Side-chain replacements in an antibody Fv against a Bacillota DUF951 domain-containing protein

Target sequence: MLVRYEVGDIVKMKKSHPCGSDRWEITRTGIDFGLKCIGCGRYVLVPRPKFEKAVKEIVEHKAT

Starting Fv: VH: QVQLVQSGAEVKKPGASVKVSCKASGYTSIHYLMHWVRQAPGQGLEWMGWIAPADGKTNYAQKVQGRVTMTADTSTSTAYMDLRSLRSDDTAVYYCARTANGSFMSVWGQGTTVTVSS VL: DIVMTQTPLSLSVTPGQPASISCKSSQSLLYDDGYNYLYWYLQKPGQPPQLLIYEASNRASGVPDRFSGSGSGTDFTLKISRVEAEDVGIYYCMQNDNELGTFGQGTKVEIK

Computed backbone of the complex, before any changes:
């Protein structure tokens, strides 16, 4: 089933970031995903396949 | 903008416990870690640990491991730091701190003075 | 645990002159994403700490451009190009790697 990821969603990753947090905000979607670590603010750009393997679940959708 | 407001000053005897609160207002989100940092009089900053309010996960500095418990009440956006078996060298100002605007530990509470004296 | 060592521990500076503070970590703070998990804080008298520099070299919002951070791996430097009276306080480097935080001992900066 296709999972829809949107800018503003918060995802939980399978592994924690070095700062201790496993929560990331999606800042960009598409072929590459922009992600901002909630714990420390670190921004990364990752290919969609790598993101999809690393994500555990969406824990908050952007409200509309 | 997020603001952190801490509970008031405490005076305790050795062997007692203290519980400091830190209430977040504004952009509060349960996904942000809350850090605790203390500073003894005339000394530097000492990181004590953090709590992840969303799932209750904690990580403590080795020096306070076994004597500290950090908790959070997500319904009130309040974090707590409980330090037990107090000693005179626990006398310090205790701060809570959180990341905001992508900047690591950029928002700090006003500090809570805990004095441990016999 | 990662040990953070600052030098000097105290610095007395004539107004308008530069200041430089060194911070050394016992382990590399360079993560495999190419970034250093090193932060600088200023604690002005009677105030909580405030963030100056994140990720070794980026100024936090509202921080004047006379503050600059540099370094990578284990050796980091904070520079103030022209010290002003409002810069008085204690400067701390802080690492945030391996799920644990550690502050340096602090560097007290005074105007002479």
């Amino acid at each position: 089933m296709l999972v829809r990821y949107e800018v503003g969603d918060i995802v939980k990753m399978k592994k924690s970031h070095p700062c201790g947090s496993d929560r990331w905000e999606i800042t960009r979607t598409g072929i590459d995903f922009g992600l901002k670590c909630i714990g420390c603010g670190r921004y990364v750009l990752v290919p969609r396949p790598k993101f999809e393997k690393a994500v555990k679940e969406i824990v908050e959708h952007k409200a509309t | 903008q997020v603001q952190l407001v801490q509970s008031g000053a405490e005076v305790k005897k050795p062997g007692a416990s203290v519980k400091v609160s830190c209430k977040a207002s504004g952009y509060t989100s349960i996904h942000y870690l809350m850090h605790w940092v203390r500073q003894a009089p005339g000394q530097g900053l000492e990181w004590m640990g953090w709590i992840a309010p969303a799932d209750g996960k904690t990580n403590y500095a080795q020096k306070v491991q076994g004597r500290v418990t950090m908790t959070a009440d997500t319904s009130t956006s309040t974090a707590y730091m409980d330090l037990r078996s107090l000693r005179s060298d626990d006398t310090a100002v205790y701060y809570c701190a959180r990341t905001a605007n992508g900047s690591f530990m950029s928002v700090w509470g006003q500090g809570t003075t805990v004095t441990v004296s016999s | 645990d990662i040990v953070m060592t600052q030098t000097p521990l105290s610095l007395s500076v004539t107004p308008g002159q530069p200041a430089s503070i060194s911070c050394k970590s016992s382990q590399s703070l360079l993560y495999d994403d190419g970034y250093n998990y090193l932060y600088w804080y200023l604690q002005k008298p009677g105030q909580p700490p405030q963030l100056l520099i994140y990720e070794a070299s980026n100024r936090a919002s509202g921080v004047p451009d006379r503050f600059s951070g540099s370094g990578s791996g284990t050796d980091f430097t904070l520079k103030i190009s022209r010290v002003e009276a409002e810069d008085v306080g204690i400067y701390y480097c802080m690492q945030n790697d391996n799920e644990l935080g550690t502050f340096g001992q602090g560097t007290k900066v005074e105007i002479k």

The site centers on two target loops, Ser16 to Asp22 and Ile38 to Cys40, flanked by strand residues including Ile10, Arg23, Arg42, Val59 and Glu60. The heavy chain covers the Arg23 side, the light chain covers the Pro18 and Arg42 side, and they meet over the loops. Numbering runs sequentially along each chain and follows no antibody scheme. Every structure and binding outcome here is computed; nothing has been measured.

Each mutant is built on and compared with the reference, meaning the best design so far, which is initially the starting Fv.

1. Heavy Y32F/light N96W changes a tyrosine resting on target Ile38 and an asparagine resting on target Cys19. According to the structural model, the pair decreases binding, and the reference stands. The mutant has no reliable pose. Tryptophan may be too bulky beside the target loop, but that cannot be separated from the loss of the tyrosine hydroxyl.

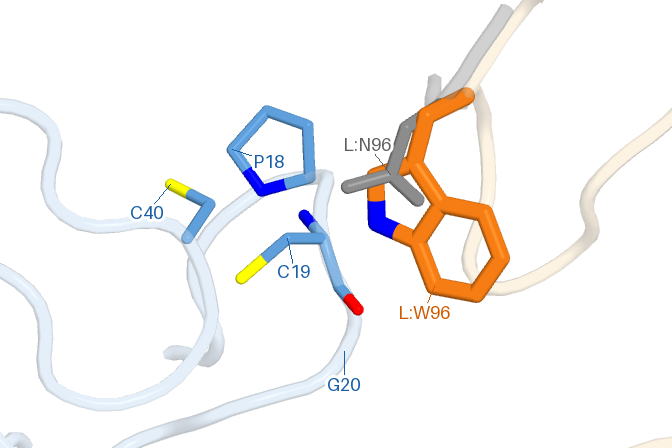
Light N96W beside target Pro18, Cys19, Gly20 and Cys40, with the old side chain in gray, the new one in orange and the target in blue. Only one of the repeated predictions is pictured each time, with dashes for its possible hydrogen bonds; the text follows the consensus of the predictions, so the two can differ.

2. Heavy H31T replaces a CDR-H1 histidine that lies against target Ile10, Arg23, Val59 and Glu60 and hydrogen bonds to Arg23 and Glu60. Predicted affinity drops sharply. The complex cannot be placed with confidence, but threonine is probably too short to span this mixed patch of hydrophobic and charged residues.

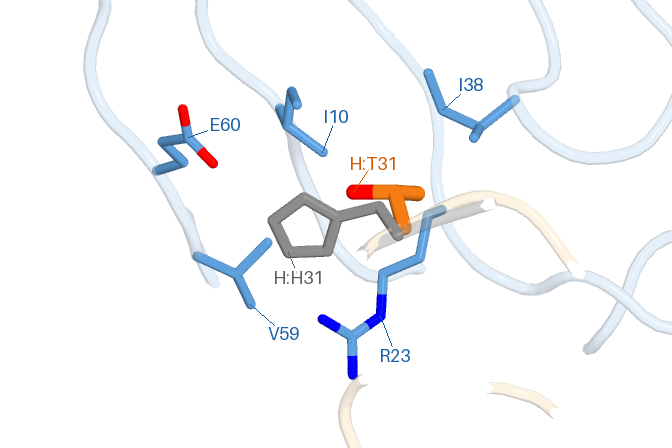
Heavy H31T overlaid on the reference pose, with target Ile10, Arg23, Ile38, Val59 and Glu60.

3. Heavy G102S adds a side chain where CDR-H3 only grazes target Lys36, Cys40 and Gly41. As modeled, it appears to leave binding about the same, so glycine stays. The serine does settle against target Gly41, which suggests there is room for a small side chain but little to gain from it.

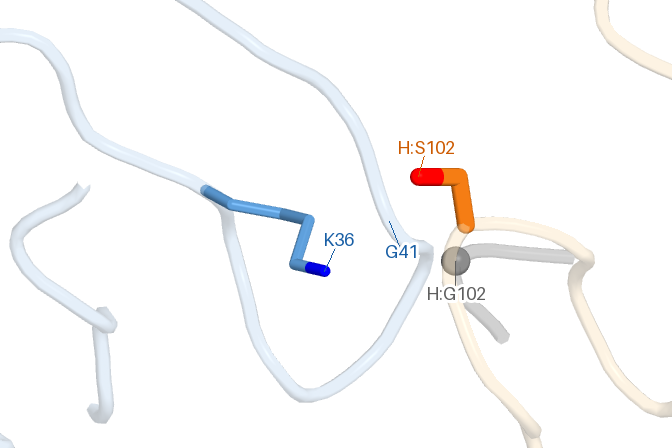
Heavy G102S with target Lys36 and Gly41.

4. Heavy A54V/F104P alters an alanine that just reaches target Arg23 and a phenylalanine that sits on target Cys40. As far as predicted binding goes, the combination is severely detrimental. No dependable pose emerges. Proline removes the aromatic ring and may distort CDR-H3, although the valine could also contribute to the loss.

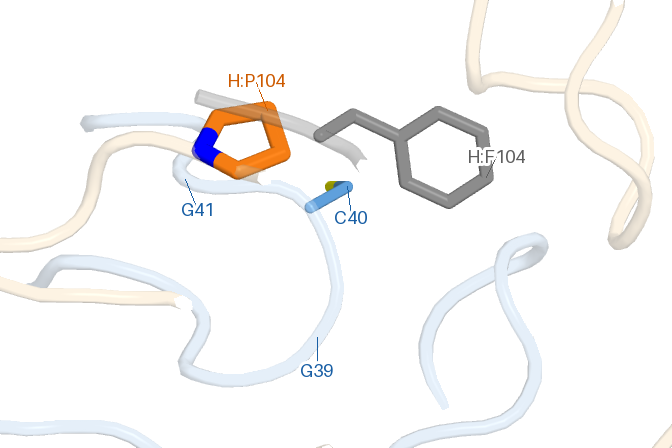
Heavy F104P with target Gly39, Cys40 and Gly41.

5. Heavy H31A removes the imidazole that bonds to target Arg23 and Glu60 and covers Ile10 and Val59. Introduce it and you get a steep decline in predicted binding. The binding mode becomes uncertain, presumably because a methyl group supplies neither the hydrogen bonds nor the ring's packing surface.

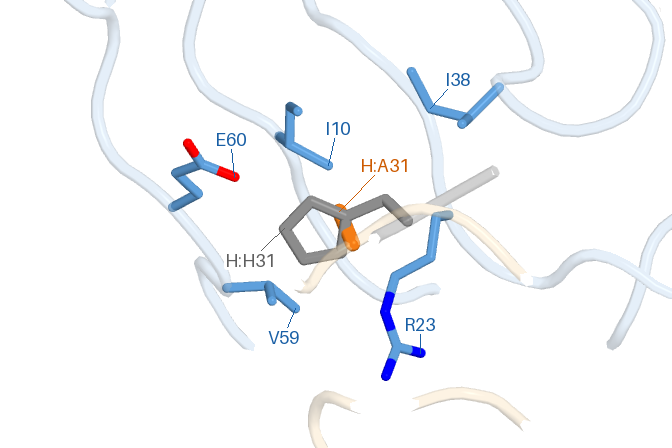
Heavy H31A with target Ile10, Arg23, Ile38, Val59 and Glu60.

6. Light N96H replaces the CDR-L3 asparagine against target Cys19. According to the model, binding is essentially unaffected, and the replacement is not kept. Histidine retains that contact and hydrogen bonds to the backbone of target Pro18 and Cys19. Heavy Phe104 also gains contact with target Cys19, and light Tyr37 with target Pro18, but light Glu99 loses its backbone bond to that proline. The gains and the loss may roughly cancel.

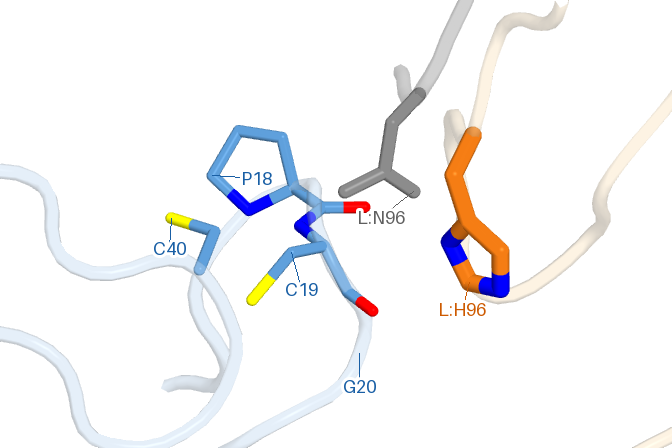
Light N96H with target Pro18, Cys19, Gly20 and Cys40.

7. Light D97Y/E99D changes an aspartate at the fringe of target Pro18 and a glutamate that leans on target Gly20 while bonding backbone to backbone with Pro18. Computed affinity is about flat, so neither is retained. The tyrosine remains peripheral, while the shorter light Asp99 keeps the backbone bond and loses the Gly20 contact. Both replacements could be neutral, or one could offset the other.

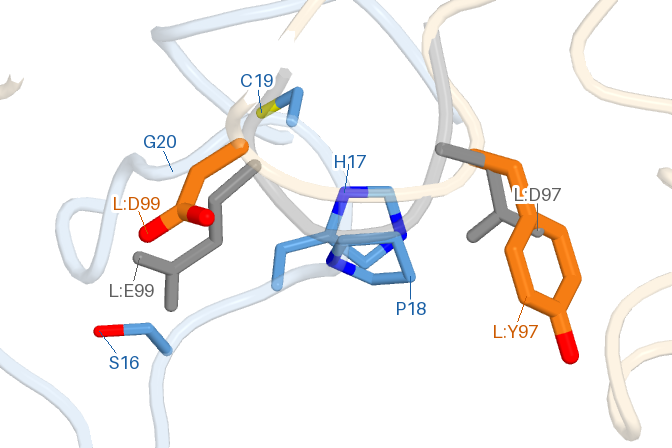
Light D97Y/E99D along target Ser16 to Gly20.

8. Heavy L33E puts a charge in place of the leucine packed against target Ser21. In the model this appears to impair binding severely. There is no trustworthy pose to inspect, but a likely cost is stripping water from a carboxylate where a nonpolar side chain fits against the loop.

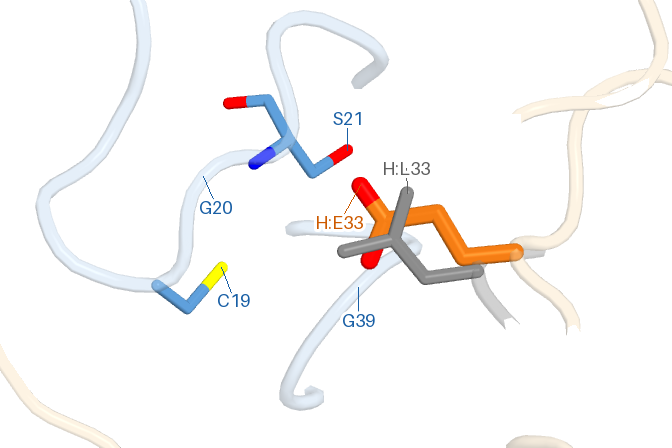
Heavy L33E with target Cys19, Gly20, Ser21 and Gly39.

9. Light Y35A trims a CDR-L1 tyrosine lying against target Arg42. For predicted binding the replacement is beneficial, and this mutant becomes the reference. Alanine still touches the arginine, and light Asp33 adds a hydrogen bond involving the backbone to its existing salt bridge with that residue. Removing the ring may let the loop fit more closely around the arginine.

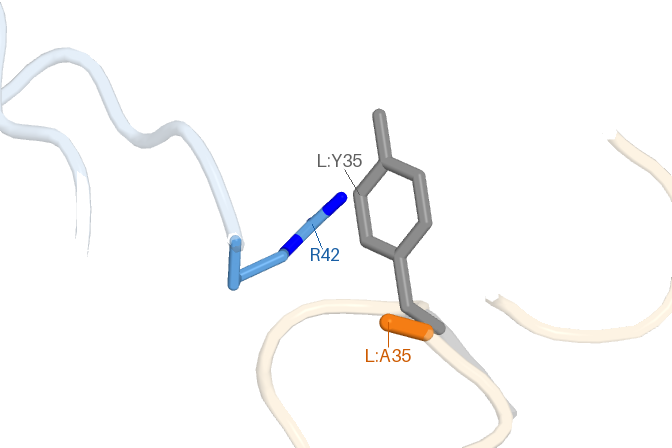
Light Y35A with target Arg42.

10. Light Y39F removes the hydroxyl from a tyrosine in marginal contact with target Cys40. Make this change and predicted binding declines, so tyrosine stays. Phenylalanine has no consistent contact with the target. So faint an interaction hardly explains the loss; the hydroxyl may instead help organize the neighboring binder loops.

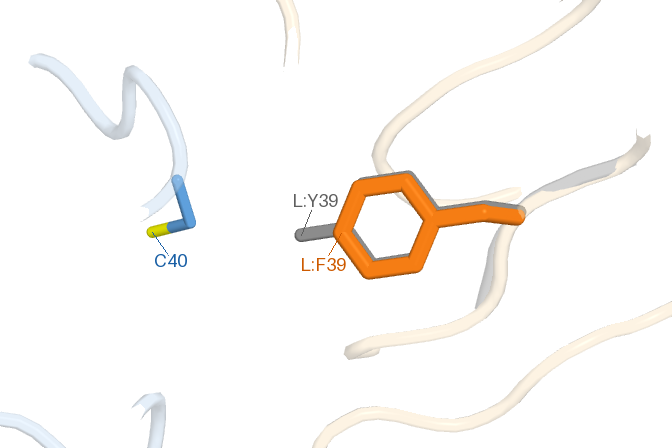
Light Y39F with target Cys40.

11. Heavy H31Y puts a larger aromatic ring where histidine bonds to target Arg23 and Glu60. According to the structural model, it greatly decreases binding. No convincing pose is found. A ring alone is apparently insufficient, since tyrosine is longer and cannot put polar atoms where the imidazole nitrogens sit.

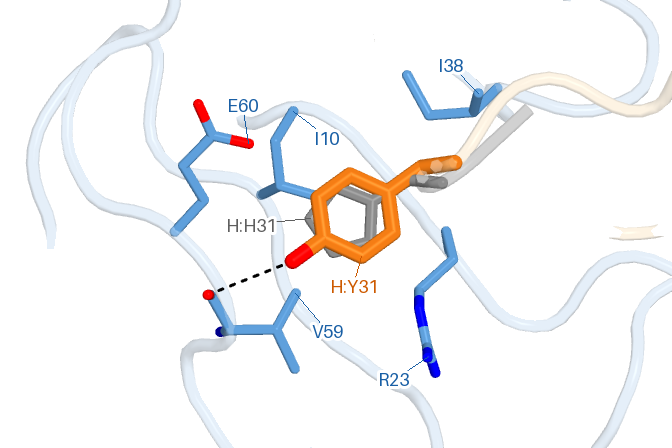
Heavy H31Y with nearby target residues including Ile10, Arg23, Ile38 and Glu60.

12. Heavy F104A takes away the CDR-H3 ring that covers target Cys40. Predicted affinity is far lower. The pose is again unresolved, but this single replacement shows that the model depends on the phenylalanine itself, probably for hydrophobic packing on the cysteine and perhaps for the shape of CDR-H3.

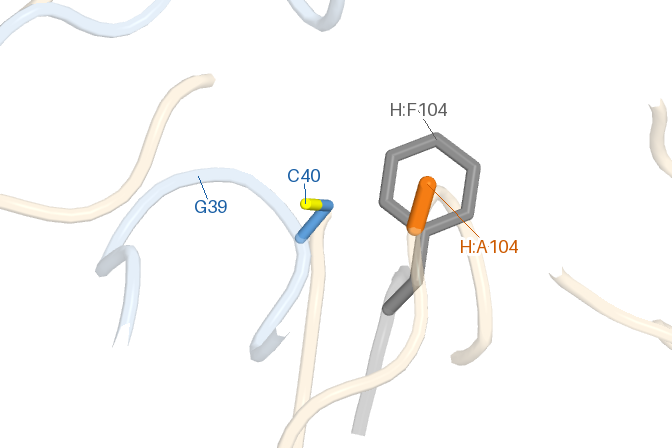
Heavy F104A with target Gly39 and Cys40.

13. Heavy H31R places a long, positive side chain at the histidine's position by target Ile10, Arg23, Val59 and Glu60. What the model shows is heavily impaired binding, with no well-defined complex. Arginine could in principle pair with target Glu60, but it would also approach the positive Arg23. Together with threonine, alanine and tyrosine, it points to a need for histidine's particular size and hydrogen-bonding geometry.

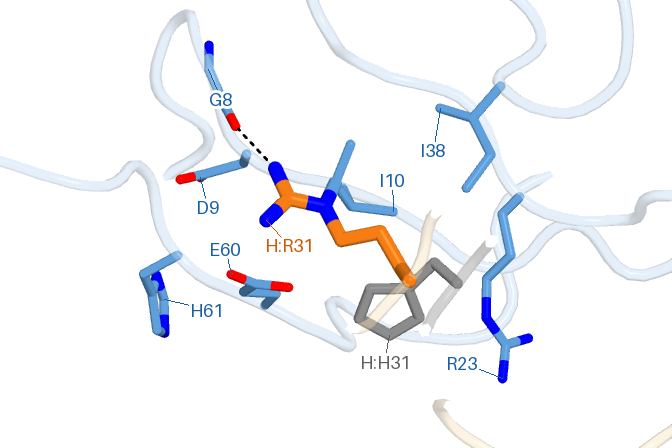
Heavy H31R with nearby target residues including Asp9, Ile10, Arg23 and Glu60.

14. Heavy Y32H/light N96V replaces the tyrosine on target Ile38 and the asparagine on target Cys19. As far as modeled binding goes, the pair is beneficial, and both join light Y35A in the reference. Each new side chain keeps its predecessor's contact, while light Asn98 loses a backbone bond to target Pro18, so the contacts do not explain the gain. Compact, nonpolar valine may suit the cysteine, but neither replacement is tested alone and the credit belongs to the pair.

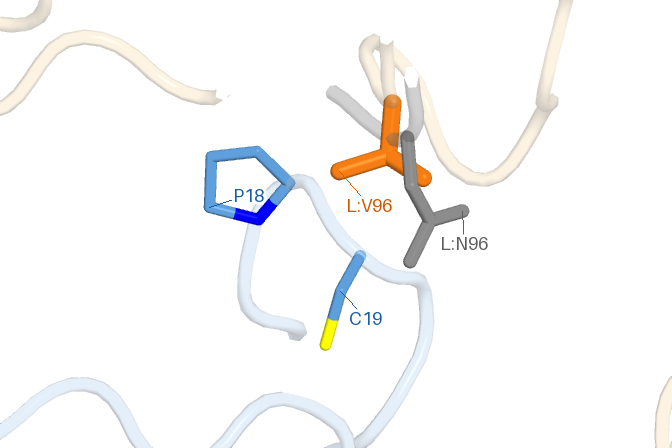
Light N96V with target Pro18 and Cys19.

15. Light D33W replaces the aspartate that holds target Arg42 through a salt bridge and a backbone hydrogen bond. Introduce it and you get a decline in predicted binding, leaving the reference unchanged. Tryptophan reaches target Val44 but gives up those bonds to the arginine. The new hydrophobic contact seems to be worth less than the charge pair.

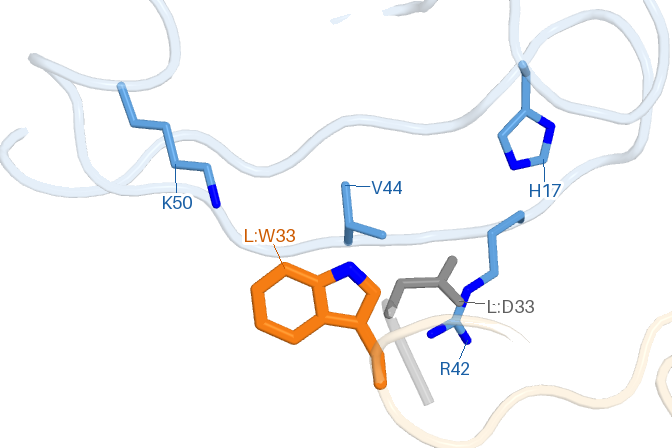
Light D33W with target His17, Arg42, Val44 and Lys50.

16. Light Y31I swaps the tyrosine resting on target Pro18 for a branched aliphatic residue. The model has binding roughly unchanged, and tyrosine is retained. Isoleucine also sits against the proline, and light Asn98 recovers its backbone bond to it. Nonpolar surface seems to serve here whether or not it is aromatic.

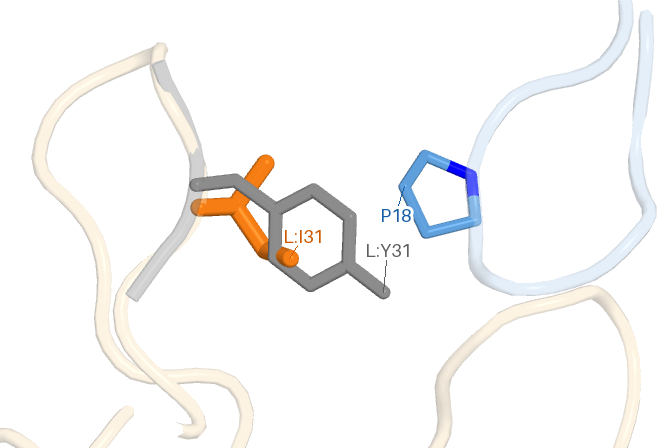
Light Y31I with target Pro18.

17. Light D97F replaces the aspartate that only skims target Pro18. Computed affinity goes up, making this mutant the reference. Phenylalanine makes equally little contact, and heavy His32 loses its packing on target Ile38, so no new interaction accounts for the result. Removing a charge or changing how CDR-L3 sits might help. The similar tyrosine in mutant 7 gives no net gain, but it comes with light E99D and in a different background.

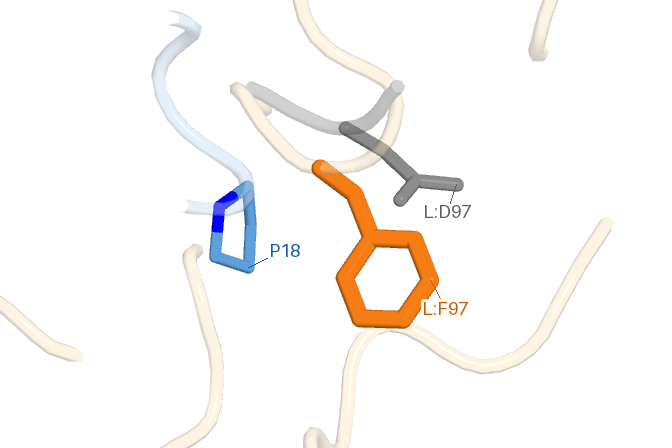
Light D97F with target Pro18.

The best design overall is mutant 17, which carries heavy Y32H and light Y35A/N96V/D97F. It is predicted to bind far better than the starting Fv, and its interface is modeled with confidence.

Final Fv: VH: QVQLVQSGAEVKKPGASVKVSCKASGYTSIHHLMHWVRQAPGQGLEWMGWIAPADGKTNYAQKVQGRVTMTADTSTSTAYMDLRSLRSDDTAVYYCARTANGSFMSVWGQGTTVTVSS VL: DIVMTQTPLSLSVTPGQPASISCKSSQSLLYDDGANYLYWYLQKPGQPPQLLIYEASNRASGVPDRFSGSGSGTDFTLKISRVEAEDVGIYYCMQVFNELGTFGQGTKVEIK

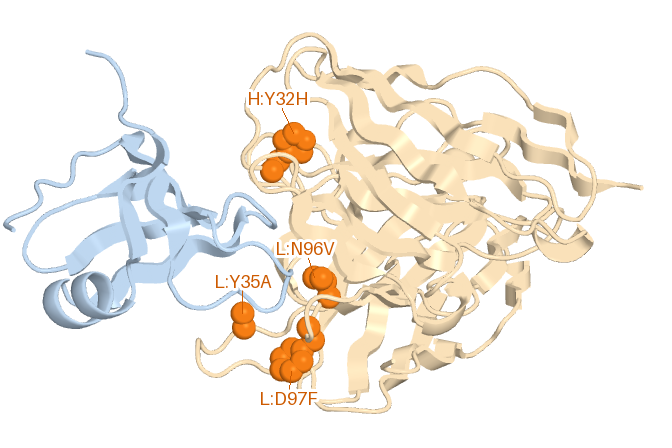
The final complex, with the target in pale blue, the Fv in pale orange and the side chains that differ from the start as orange spheres.

On the heavy chain, the predictions favor histidine at 31, where it bonds to target Arg23 and Glu60 amid hydrophobic neighbors. They also favor nonpolar leucine at 33 against target Gly20 and Ser21, and phenylalanine at 104 over target Cys40. The final model has further support from positions that are never varied: heavy Trp50 on target Gly20, heavy Asp55 paired with target Lys12 and Arg23, and heavy Thr99 bonded to the backbone of target Gly39.

On the light chain, the predictions favor meeting target Arg42 with an acidic residue at 33 and a small one at 35. Light Glu55 also pairs with that arginine in the final model, and light Tyr37 bonds to target His17. Along target Pro18 to Gly20, light position 31 accepts tyrosine or isoleucine, and light Glu99 supplies a backbone bond. Light Val96 is favored in combination with heavy His32, and light Phe97 is favored despite scarcely meeting the target.

The predictions argue against replacing heavy His31, putting an acid at heavy 33, removing the ring at heavy 104, trading the light Asp33 salt bridge for bulk, or dropping the hydroxyl of light Tyr39. Extra contacts alone, as with heavy G102S or light N96H, are no assurance of better predicted binding.